# Side-chain edits at a nanobody interface with mug51

A helical methionine, with a phenylalanine, a tyrosine and a loop proline nearby, marked the modelled nanobody site on the Schizosaccharomyces pombe serine/threonine-protein kinase mug51. Nothing was measured in a laboratory: every structure and outcome was a computed prediction.

Target sequence: MPALLKINKKKNGQTKIDRLFSKRRKTSLAIEKNHSKASMCTGQSPLNIISYNVPPLIVLRNKTIRNSIEVLVEEMFRDIQMRQQTNVLVAQCPRMIVETQLIGLFQSNYTSVAEELEQSIRTGDIRRLYLNRSDKFCGESCLILRPEFDKLFTYYLCKFKDQEHIYTLIFKLHKLLIENPLPSYTSEELKFNWEERRLLISMGFLILAGTDSYGISLPNLGIFTHILRNSRNDLSNYLKKRPYREVIESSLYNRNVSVACKKKNEAFFGWKFRLCDAIGAGLVDSFMTTCGRAFRLTKKGLEMKF

Starting nanobody (VHH): EVQLVESGGGLVQPGGSLTLSCAASGFTFSYYGLAWYRQAPGKKRELVAGITYGGDTVYMDSVKGRFTISRDNAKNSVYLQMNSLRAEDTAVYYCATDYGYSSSWYEGYFDLWGQGTLVTVSS

A model of the two together, with the target as the first chain:
């Protein structure tokens, strides 16, 4: 049963997006019978969805950014585990979030969140990590809490306990990062010679992110990069096939259950977390309809290469 | 038992071609990064080519344009197509994989190695 949804108003946030990206002003939406709930036009959500969803913004505003990230990480990984069951990639994935999820969640409120975030990085409570795709900087960053960061360093110290040169290098790096936490480092701030920096880059602990600017990374971030790439590619490919490249949010939740898209065994974030990332990365626009929130693929999302 | 087995090495003239194969048994390739390393006599082991579980590839500079790494997850195999071979390509070639899903090609992360296959490029 096709249904045309007409959006009769233009929101302030979509005007800002129009200046950054070309997009259609309004479109008709088709509601698919197989993937939509008839009652979703009433605007109600089941309680079970709330237990697996991104916490409401109101709840997060009453927390520090550090504690908000803790809740988001816990909810996202609980949701991914429940949806992906026993998936090897999920079991080995470092517990962190991508920074675009915060951008998409907080949207116009992100400026004040970003200031608090930078302060927490300078205290060492939160670490910004740069994602790598093979040996190339991919431009995305993630946020990890201090306990998980330290746990991963402890793992690598244990792994190389019998290789004194490597052990000492990782130990010195960890100590430097703890004692002088910065978002990125110059060669002078790192206090390693070129040979040591080359080795740390080859090992995946450093990324040259610009002119004399080193970002911090970890060797096992490839799993998270893979999950993120799958999440974005799946959304883009699905929306490309939709009329006007649009979808009602509630119909996406039904698609996860049917698991008809690509590889059932691929790890995916839950839909609310995927949509936060997609908004924050500029891959989709969000807007309201009579049947709830909807999303439209942007030009950037159409041409995505994550 | 979990193992990697290389094959396809041999003697070849300069400018010739070889295809190296690496077959896995006892585990599923599709979740891991795979790499070819080589070691010439008296030299350190060095990365030749790598391929992620997502299909992204890396090559050492001296082999770019001549060598191609590929994987066939259905056959649990990885291949190294070597073209325009030179005397300096003479080495024992090793297949390796990393159970830890490393985003790095540092050889210290690779826990499973094959026995190696000798490639000799000689006129």
């Amino acid at each position: 049963m096709p249904a045309l949804l007409k959006i009769n108003k233009k929101k302030n946030g979509q005007t800002k997006i129009d200046r950054l990206f070309s997009k259609r002003r309004k479109t008709s939406l088709a509601i698919e019978k197989n993937h939509s709930k008839a009652s979703m036009c009433t605007g109600q959500s089941p309680l079970n969805i709330i237990s697996y969803n991104v916490p409401p913004l109101i709840v997060l505003r009453n927390k520090t950014i550090r504690n908000s990230i803790e809740v988001l990480v816990e909810e996202m990984f609980r949701d991914i585990q429940m949806r992906q069951q026993t998936n090897v990639l999920v079991a080995q994935c470092p517990r962190m979030i991508v920074e675009t999820q915060l951008i998409g969640l907080f949207q116009s409120n992100y400026t004040s969140v970003a200031e608090e975030l930078e302060q927490s990085i300078r205290t060492g409570d939160i670490r910004r990590l740069y994602l790598n795709r093979s040996d190339k900087f991919c431009g995305e960053s993630c946020l990890i809490l201090r306990p998980e960061f330290d746990k991963l360093f402890t793992y690598y110290l244990c792994k190389f306990k019998d290789q004194e040169h490597i052990y000492t290098l990782i130990f010195k790096l960890h100590k430097l990062l703890i004692e002088n936490p910065l978002p990125s480092y110059t060669s002078e701030e790192l206090k390693f010679n070129w040979e040591e920096r080359r080795l740390l880059i080859s090992m995946g602990f450093l990324i040259l992110a610009g002119t004399d600017s080193y970002g911090i990374s970890l060797p096992n971030l490839g799993i998270f990069t893979h999950i993120l790439r799958n999440s974005r590619n799946d959304l883009s490919n699905y929306l490309k096939k939709r009329p006007y490249r649009e979808v009602i949010e509630s119909s996406l939740y039904n698609r996860n259950v049917s698991v008809a898209c690509k590889k059932k065994n691929e790890a995916f974030f839950g839909w609310k977390f995927r949509l936060c990332d997609a908004i924050g990365a500029g891959l989709v626009d969000s807007f309201m309809t009579t049947c709830g929130r909807a999303f439209r693929l942007t030009k950037k999302g159409l041409e995505m290469k994550f | 038992e979990v193992q990697l087995v290389e094959s396809g090495g041999g003697l070849v003239q300069p400018g010739g071609s070889l295809t190296l194969s690496c077959a896995a048994s006892g585990f599923t390739f599709s979740y891991y990064g795979l790499a070819w390393y080589r070691q010439a006599p008296g030299k350190k082991r060095e990365l030749v080519a790598g391929i992620t579980y997502g299909g992204d590839t890396v090559y050492m500079d001296s082999v770019k344009g001549r060598f191609t790494i590929s994987r066939d997850n259905a056959k649990n195999s990885v291949y190294l197509q070597m073209n325009s071979l030179r005397a300096e390509d003479t080495a024992v070639y090793y297949c390796a994989t990393d159970y830890g899903y490393s985003s790095s090609w540092y050889e210290g992360y690779f826990d499973l190695w094959g026995q190696g296959t000798l490639v000799t490029v000689s006129s």

Numbering was sequential along each chain, not by an antibody scheme. Initially, binder S104, Y106 and Y109 in CDR3 gathered around that methionine, target M203. Binder Y31 in CDR1 and Y101 in CDR3 met target L89, while CDR2 reached target R133, H226 and R229. Each trial edited the best binder so far, called the reference.

## The L89 helix and the interface rim

Trial 1 combined Y31W, G33D and Y99L. Binder Y31 had rested against target L89, Y99 had grazed target Q92, and G33 had no stable partner. Introduced together, the edits were a predicted setback for binding and were dropped. The variant could not be placed reliably, so its contacts offered no explanation.

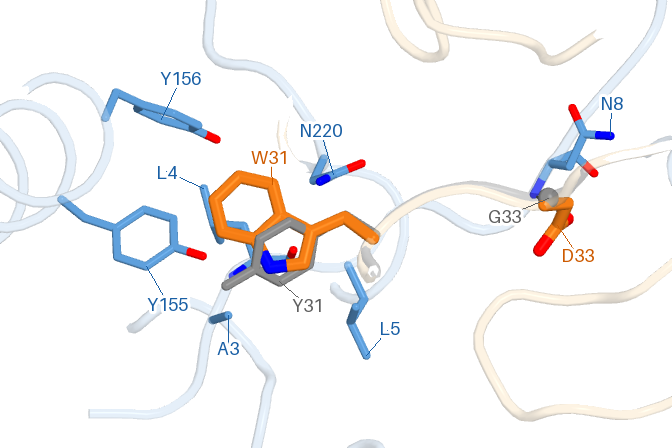
Y31W and G33D near target L4, L5, Y155 and Y156, with the old binder laid onto the new pose (old side chains gray, new ones orange, target residues blue). Each close-up shows one of several predicted models, with close polar atoms joined by dashes; a bond that most other predictions lack is treated as absent in the text.

Trial 2 paired Y99S, at the light contact with target Q92, with Y101F, whose tyrosine had lain against target L89 and I223. Against the target, the variant was predicted to perform better than the reference, and replaced it. The pose shifted, with F101 keeping both partners and S99 holding none. A smaller residue 99 may have let CDR3 settle differently, but neither edit was isolated.

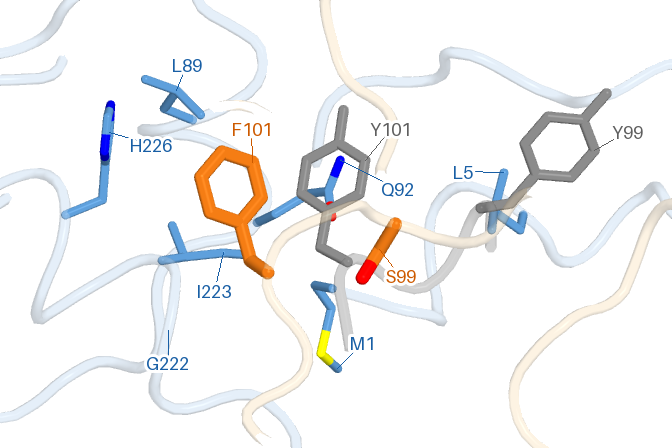
Y101F and Y99S near target L89, Q92 and I223, with the old binder overlaid on the new pose.

Trial 3 introduced Y31L, D56Q and G108Q. Binder Y31 had contacted target V88 and hydrogen-bonded to N265, binder D56 had formed a salt bridge with target R229, and binder G108 had brushed target K159 and F160. The edits made the nanobody bind far worse in prediction and were discarded. No dependable pose emerged. Loss of the ring, loss of the charge and replacement of a flexible glycine were all plausible causes.

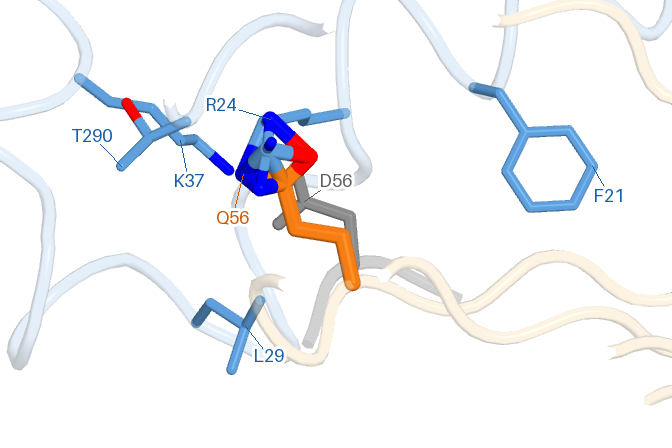
D56Q near target F21, R24 and K37, with the old binder overlaid on the new pose.

Trial 4 made G33M, the framework edit M60A, and L112Y, all at positions without lasting target contact. When assessed, the variant was expected to bind about as strongly as the reference, which was retained. None of the new side chains engaged the target. In a shifted pose, binder G54 and S103 gained hydrogen bonds to target K263 and R133, respectively, while binder Y31 lost target N265, changes that may have offset each other.

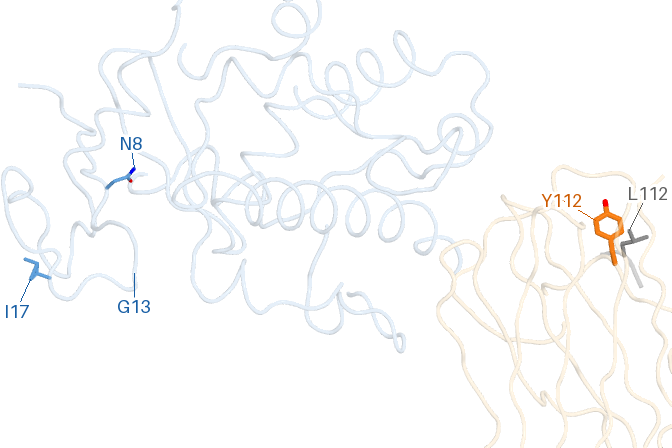
L112Y with target N8, G13 and I17.

Trial 5 combined G33A, S99L and F101Y. Of the old residues, only F101 had steadily touched the target, at L89 and I223. In this binder the set was a predicted improvement for binding, and it was carried forward. The pose moved, and Y101 covered target V88 and Q92 as well. Binder D56 gained a salt bridge to target R133 and binder S103 a hydrogen bond to target N132, although binder Y31 lost its bond to target N265. Since A33 and L99 made no stable contact, any contribution from them was probably through loop shape.

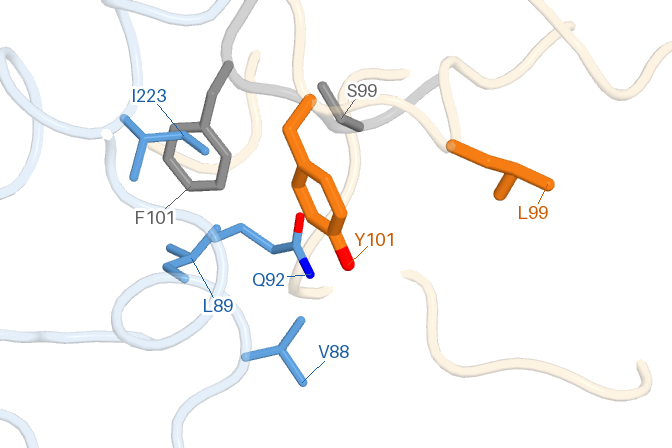
F101Y and S99L near target V88, L89, Q92 and I223, with the old binder overlaid on the new pose.

## The S202 and P219 backbones and the supporting loops

Trial 6 joined A33D, at a noncontacting position, to S104G, whose serine had hydrogen-bonded to the backbone of target S202. The variant's computed performance against the target was far worse than that of the reference, and it was rejected. Its placement was uncertain. Glycine removed a hydroxyl and may have loosened CDR3, but the new charge at position 33 was also suspect.

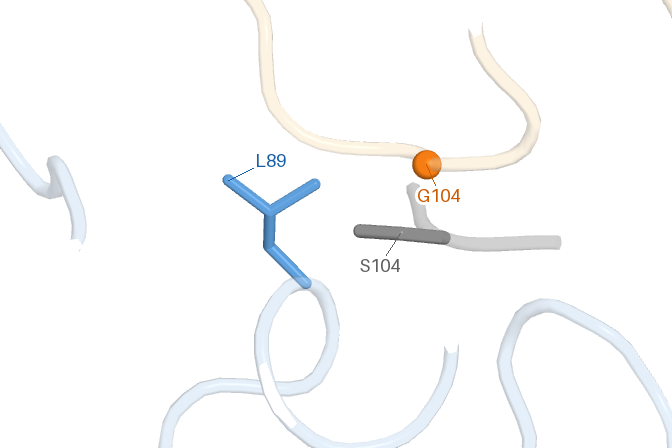
S104G near target L89, with the old binder overlaid on the new pose.

Trial 7 tested S103D alone. The serine had hydrogen-bonded to target N132 and, through both side chain and backbone, to the backbone of target P219. The edit was predicted to make the nanobody bind worse and was not kept. D103 retained the backbone-to-backbone bond and leaned on target G222, but both side-chain bonds vanished. Binder Y31 also lost target L89 and N265, and binder D56 exchanged target R133 for K136. Unlike a hydroxyl, a carboxylate cannot donate a hydrogen bond to a carbonyl, which probably mattered in this pose.

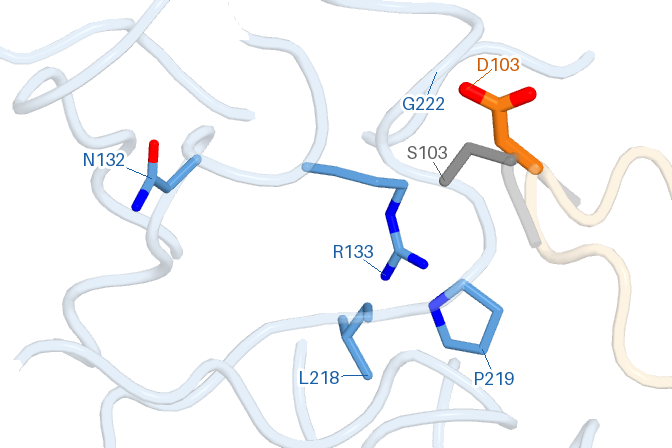
S103D with target N132, P219 and G222.

Trial 8 paired A33D with S104T, again replacing a noncontacting alanine and the serine bonded to target S202. On assessment, the variant was predicted to bind far less strongly than the reference, which stood. No trustworthy pose was found. Because threonine retained a hydroxyl, suspicion moved toward D33, although the added methyl group was not excluded.

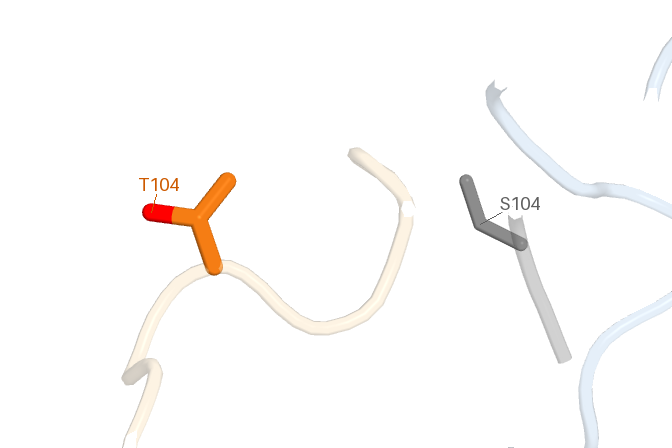
S104T with the old binder overlaid on the new pose and no target residue close enough to draw.

Trial 9 combined A33D with V58Y, neither old residue having had a steady target partner. The pair was a large setback for modelled binding and was abandoned. Again the binder could not be positioned with confidence, as with every D33 variant, whatever its other edits. Aspartate was never tested alone there, but the pattern suggested that its charge disturbed the arrangement of the binder's own loops.

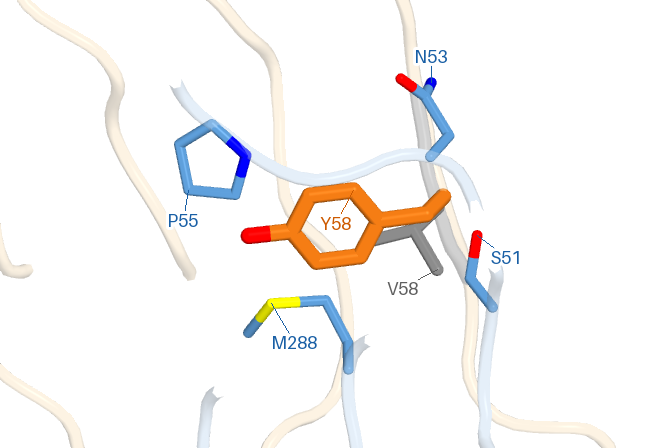
V58Y near target S51, N53, P55 and M288, with the old binder overlaid on the new pose.

Trial 10 made S30R and A33M. Binder S30 had only skimmed target N265, and A33 had no persistent contact. The variant was predicted to perform slightly better than the reference and succeeded it. R30 likewise skimmed N265 and M33 remained unengaged, while some contacts disappeared, including a bond from binder Y53 to the backbone of target G222. The contacts did not explain the small gain.

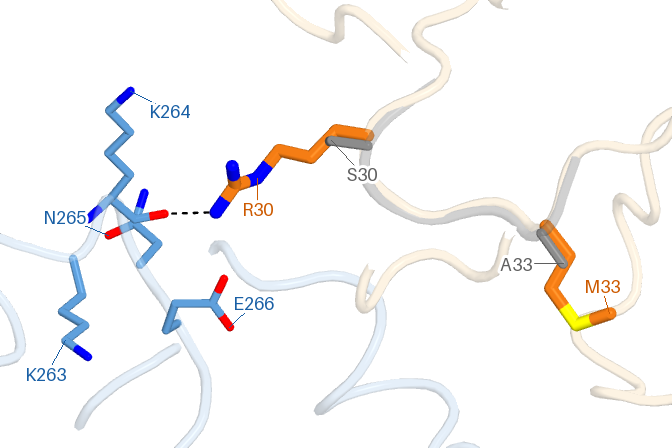
S30R and A33M with target K263, K264, N265 and E266.

## The M203 patch and its neighbours

Trial 11 introduced T52N, Y101F and S104T. Binder T52 had lacked a stable partner, Y101 had covered target V88, L89, Q92 and I223, and binder S104 had bonded to the backbone of target S202. The edits made the nanobody bind better in the model and were adopted. N52 stayed free, F101 lost target I223, and T104 lightly touched target S202, M203, G204 and P219. These sparser contacts did not account for the gain, but the tolerance of threonine further implicated D33 in trial 8.

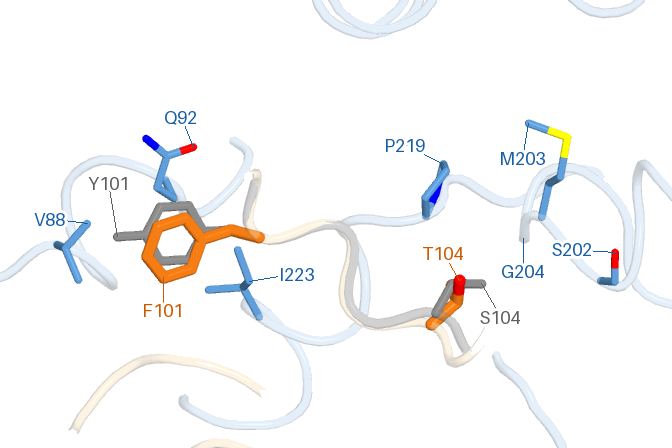
Y101F and S104T with target V88, Q92, S202, M203 and P219.

Trial 12 combined T28E, N52H and T104H. Binder T28 and N52 had no steady contacts, and T104 had only its light ones around target M203 and P219. The variant was computed to bind about as strongly as the reference, which stayed in place. H52 engaged target R133 and S134. H104 lay against target S134, D135, G204 and P219, hydrogen-bonding to N132 and the backbones of D135 and P219. The cost of stripping water from these polar groups may have cancelled the benefit of the new bonds.

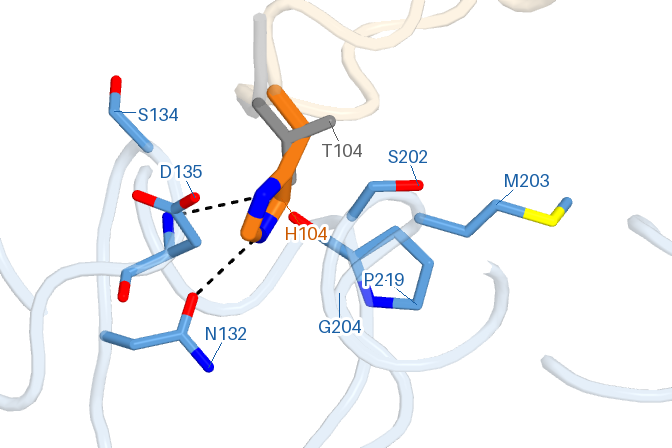
T104H with target N132, S134, D135, G204 and P219.

Trial 13 made G100F, F101I, S103N and Y109F. On the target, G100 had grazed Q92 and Y155, F101 had covered V88, L89 and Q92, and S103 had rested on G222. Binder Y109 had nestled among target Y156, K159, F160, M203 and P219, hydrogen-bonding to the M203 backbone. Together, the edits were a predicted setback for binding and were set aside. F100 met target Y155, I101 added target I223 and a backbone bond to Q92, and N103 stayed on target G222. F109 kept its neighbours and bonded through its backbone to target K159, but lost the bond to M203. The missing hydroxyl was a plausible cause, though inseparable from the other edits.

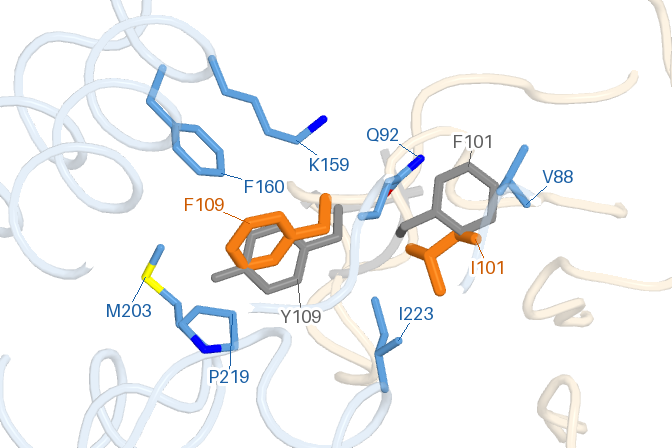
Y109F and F101I with target V88, Q92, K159, F160 and M203.

Trial 14 combined T28E, L34M, N52H, S103D and T104H. Binder T28, L34 and N52 had no lasting partners, S103 had rested on target G222, and T104 had brushed target S202, M203, G204 and P219. Against the target, the variant was predicted to outperform the reference, and took its place. H104 lay against target M203, G204 and P219 and bonded to the P219 backbone. D103 remained on target G222, E28 grazed target V88, and binder M34 and H52 were unengaged. Binder S102 gained target Y156, while binder Y53 lost target I223.

Only L34M and S103D distinguished this variant from trial 12, so one or both may have helped seat the histidine differently. Unlike in trial 7, S103 had no hydrogen bonds to the target left to lose, which perhaps made aspartate acceptable.

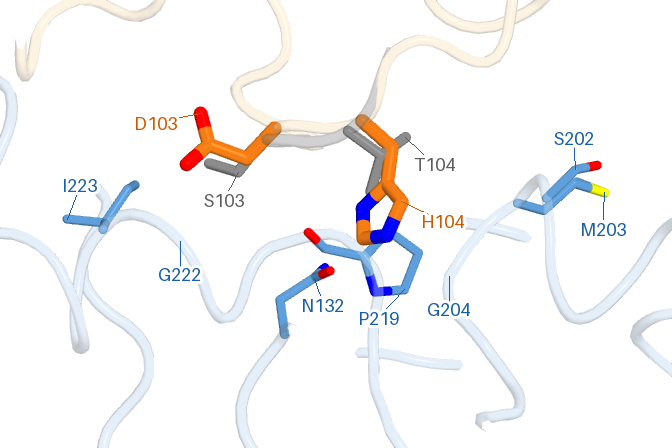
T104H and S103D with target M203, G204, P219 and G222.

## The assembled interface

The trial 14 design was the best overall, with a confidently modelled interface and far better predicted binding than the start. It carried T28E, S30R, G33M, L34M, T52H, Y99L, Y101F, S103D and S104H.

Final nanobody: EVQLVESGGGLVQPGGSLTLSCAASGFEFRYYMMAWYRQAPGKKRELVAGIHYGGDTVYMDSVKGRFTISRDNAKNSVYLQMNSLRAEDTAVYYCATDLGFSDHWYEGYFDLWGQGTLVTVSS

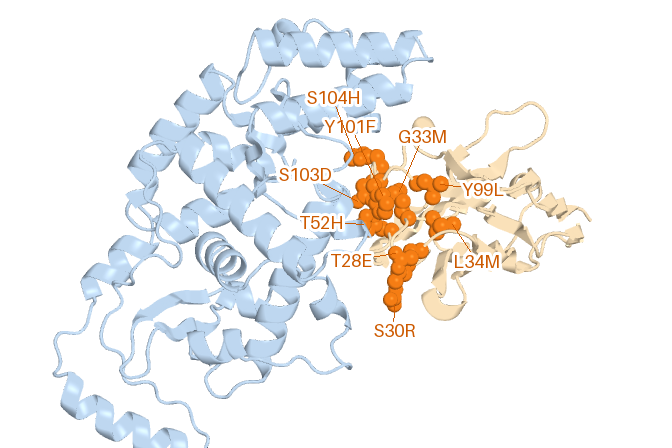
The whole final complex, with the target pale blue, the binder pale orange and side chains that differ from the start as orange spheres.

The predictions favored an aromatic CDR3 spanning two largely hydrophobic patches. Binder Y106 and Y109 covered the surface around target M203, with Y109 and H104 also bonding to exposed target backbone and binder S102 to target Y156. At binder position 101, either phenylalanine or tyrosine suited the patch at target V88 and L89. Around this core, binder Y31 and Y53 supplied rings against target L89 and its neighbours, and binder D56 supplied an acid for target R229.

The predictions disfavored aspartate at binder position 33, where glycine, alanine and methionine were tolerated, and at position 103 while serine there was hydrogen-bonded to the target. On the weaker evidence of combined edits, they also favored keeping binder Y31, D56, Y109 and the glycines at 100 and 108, and avoiding glycine at 104.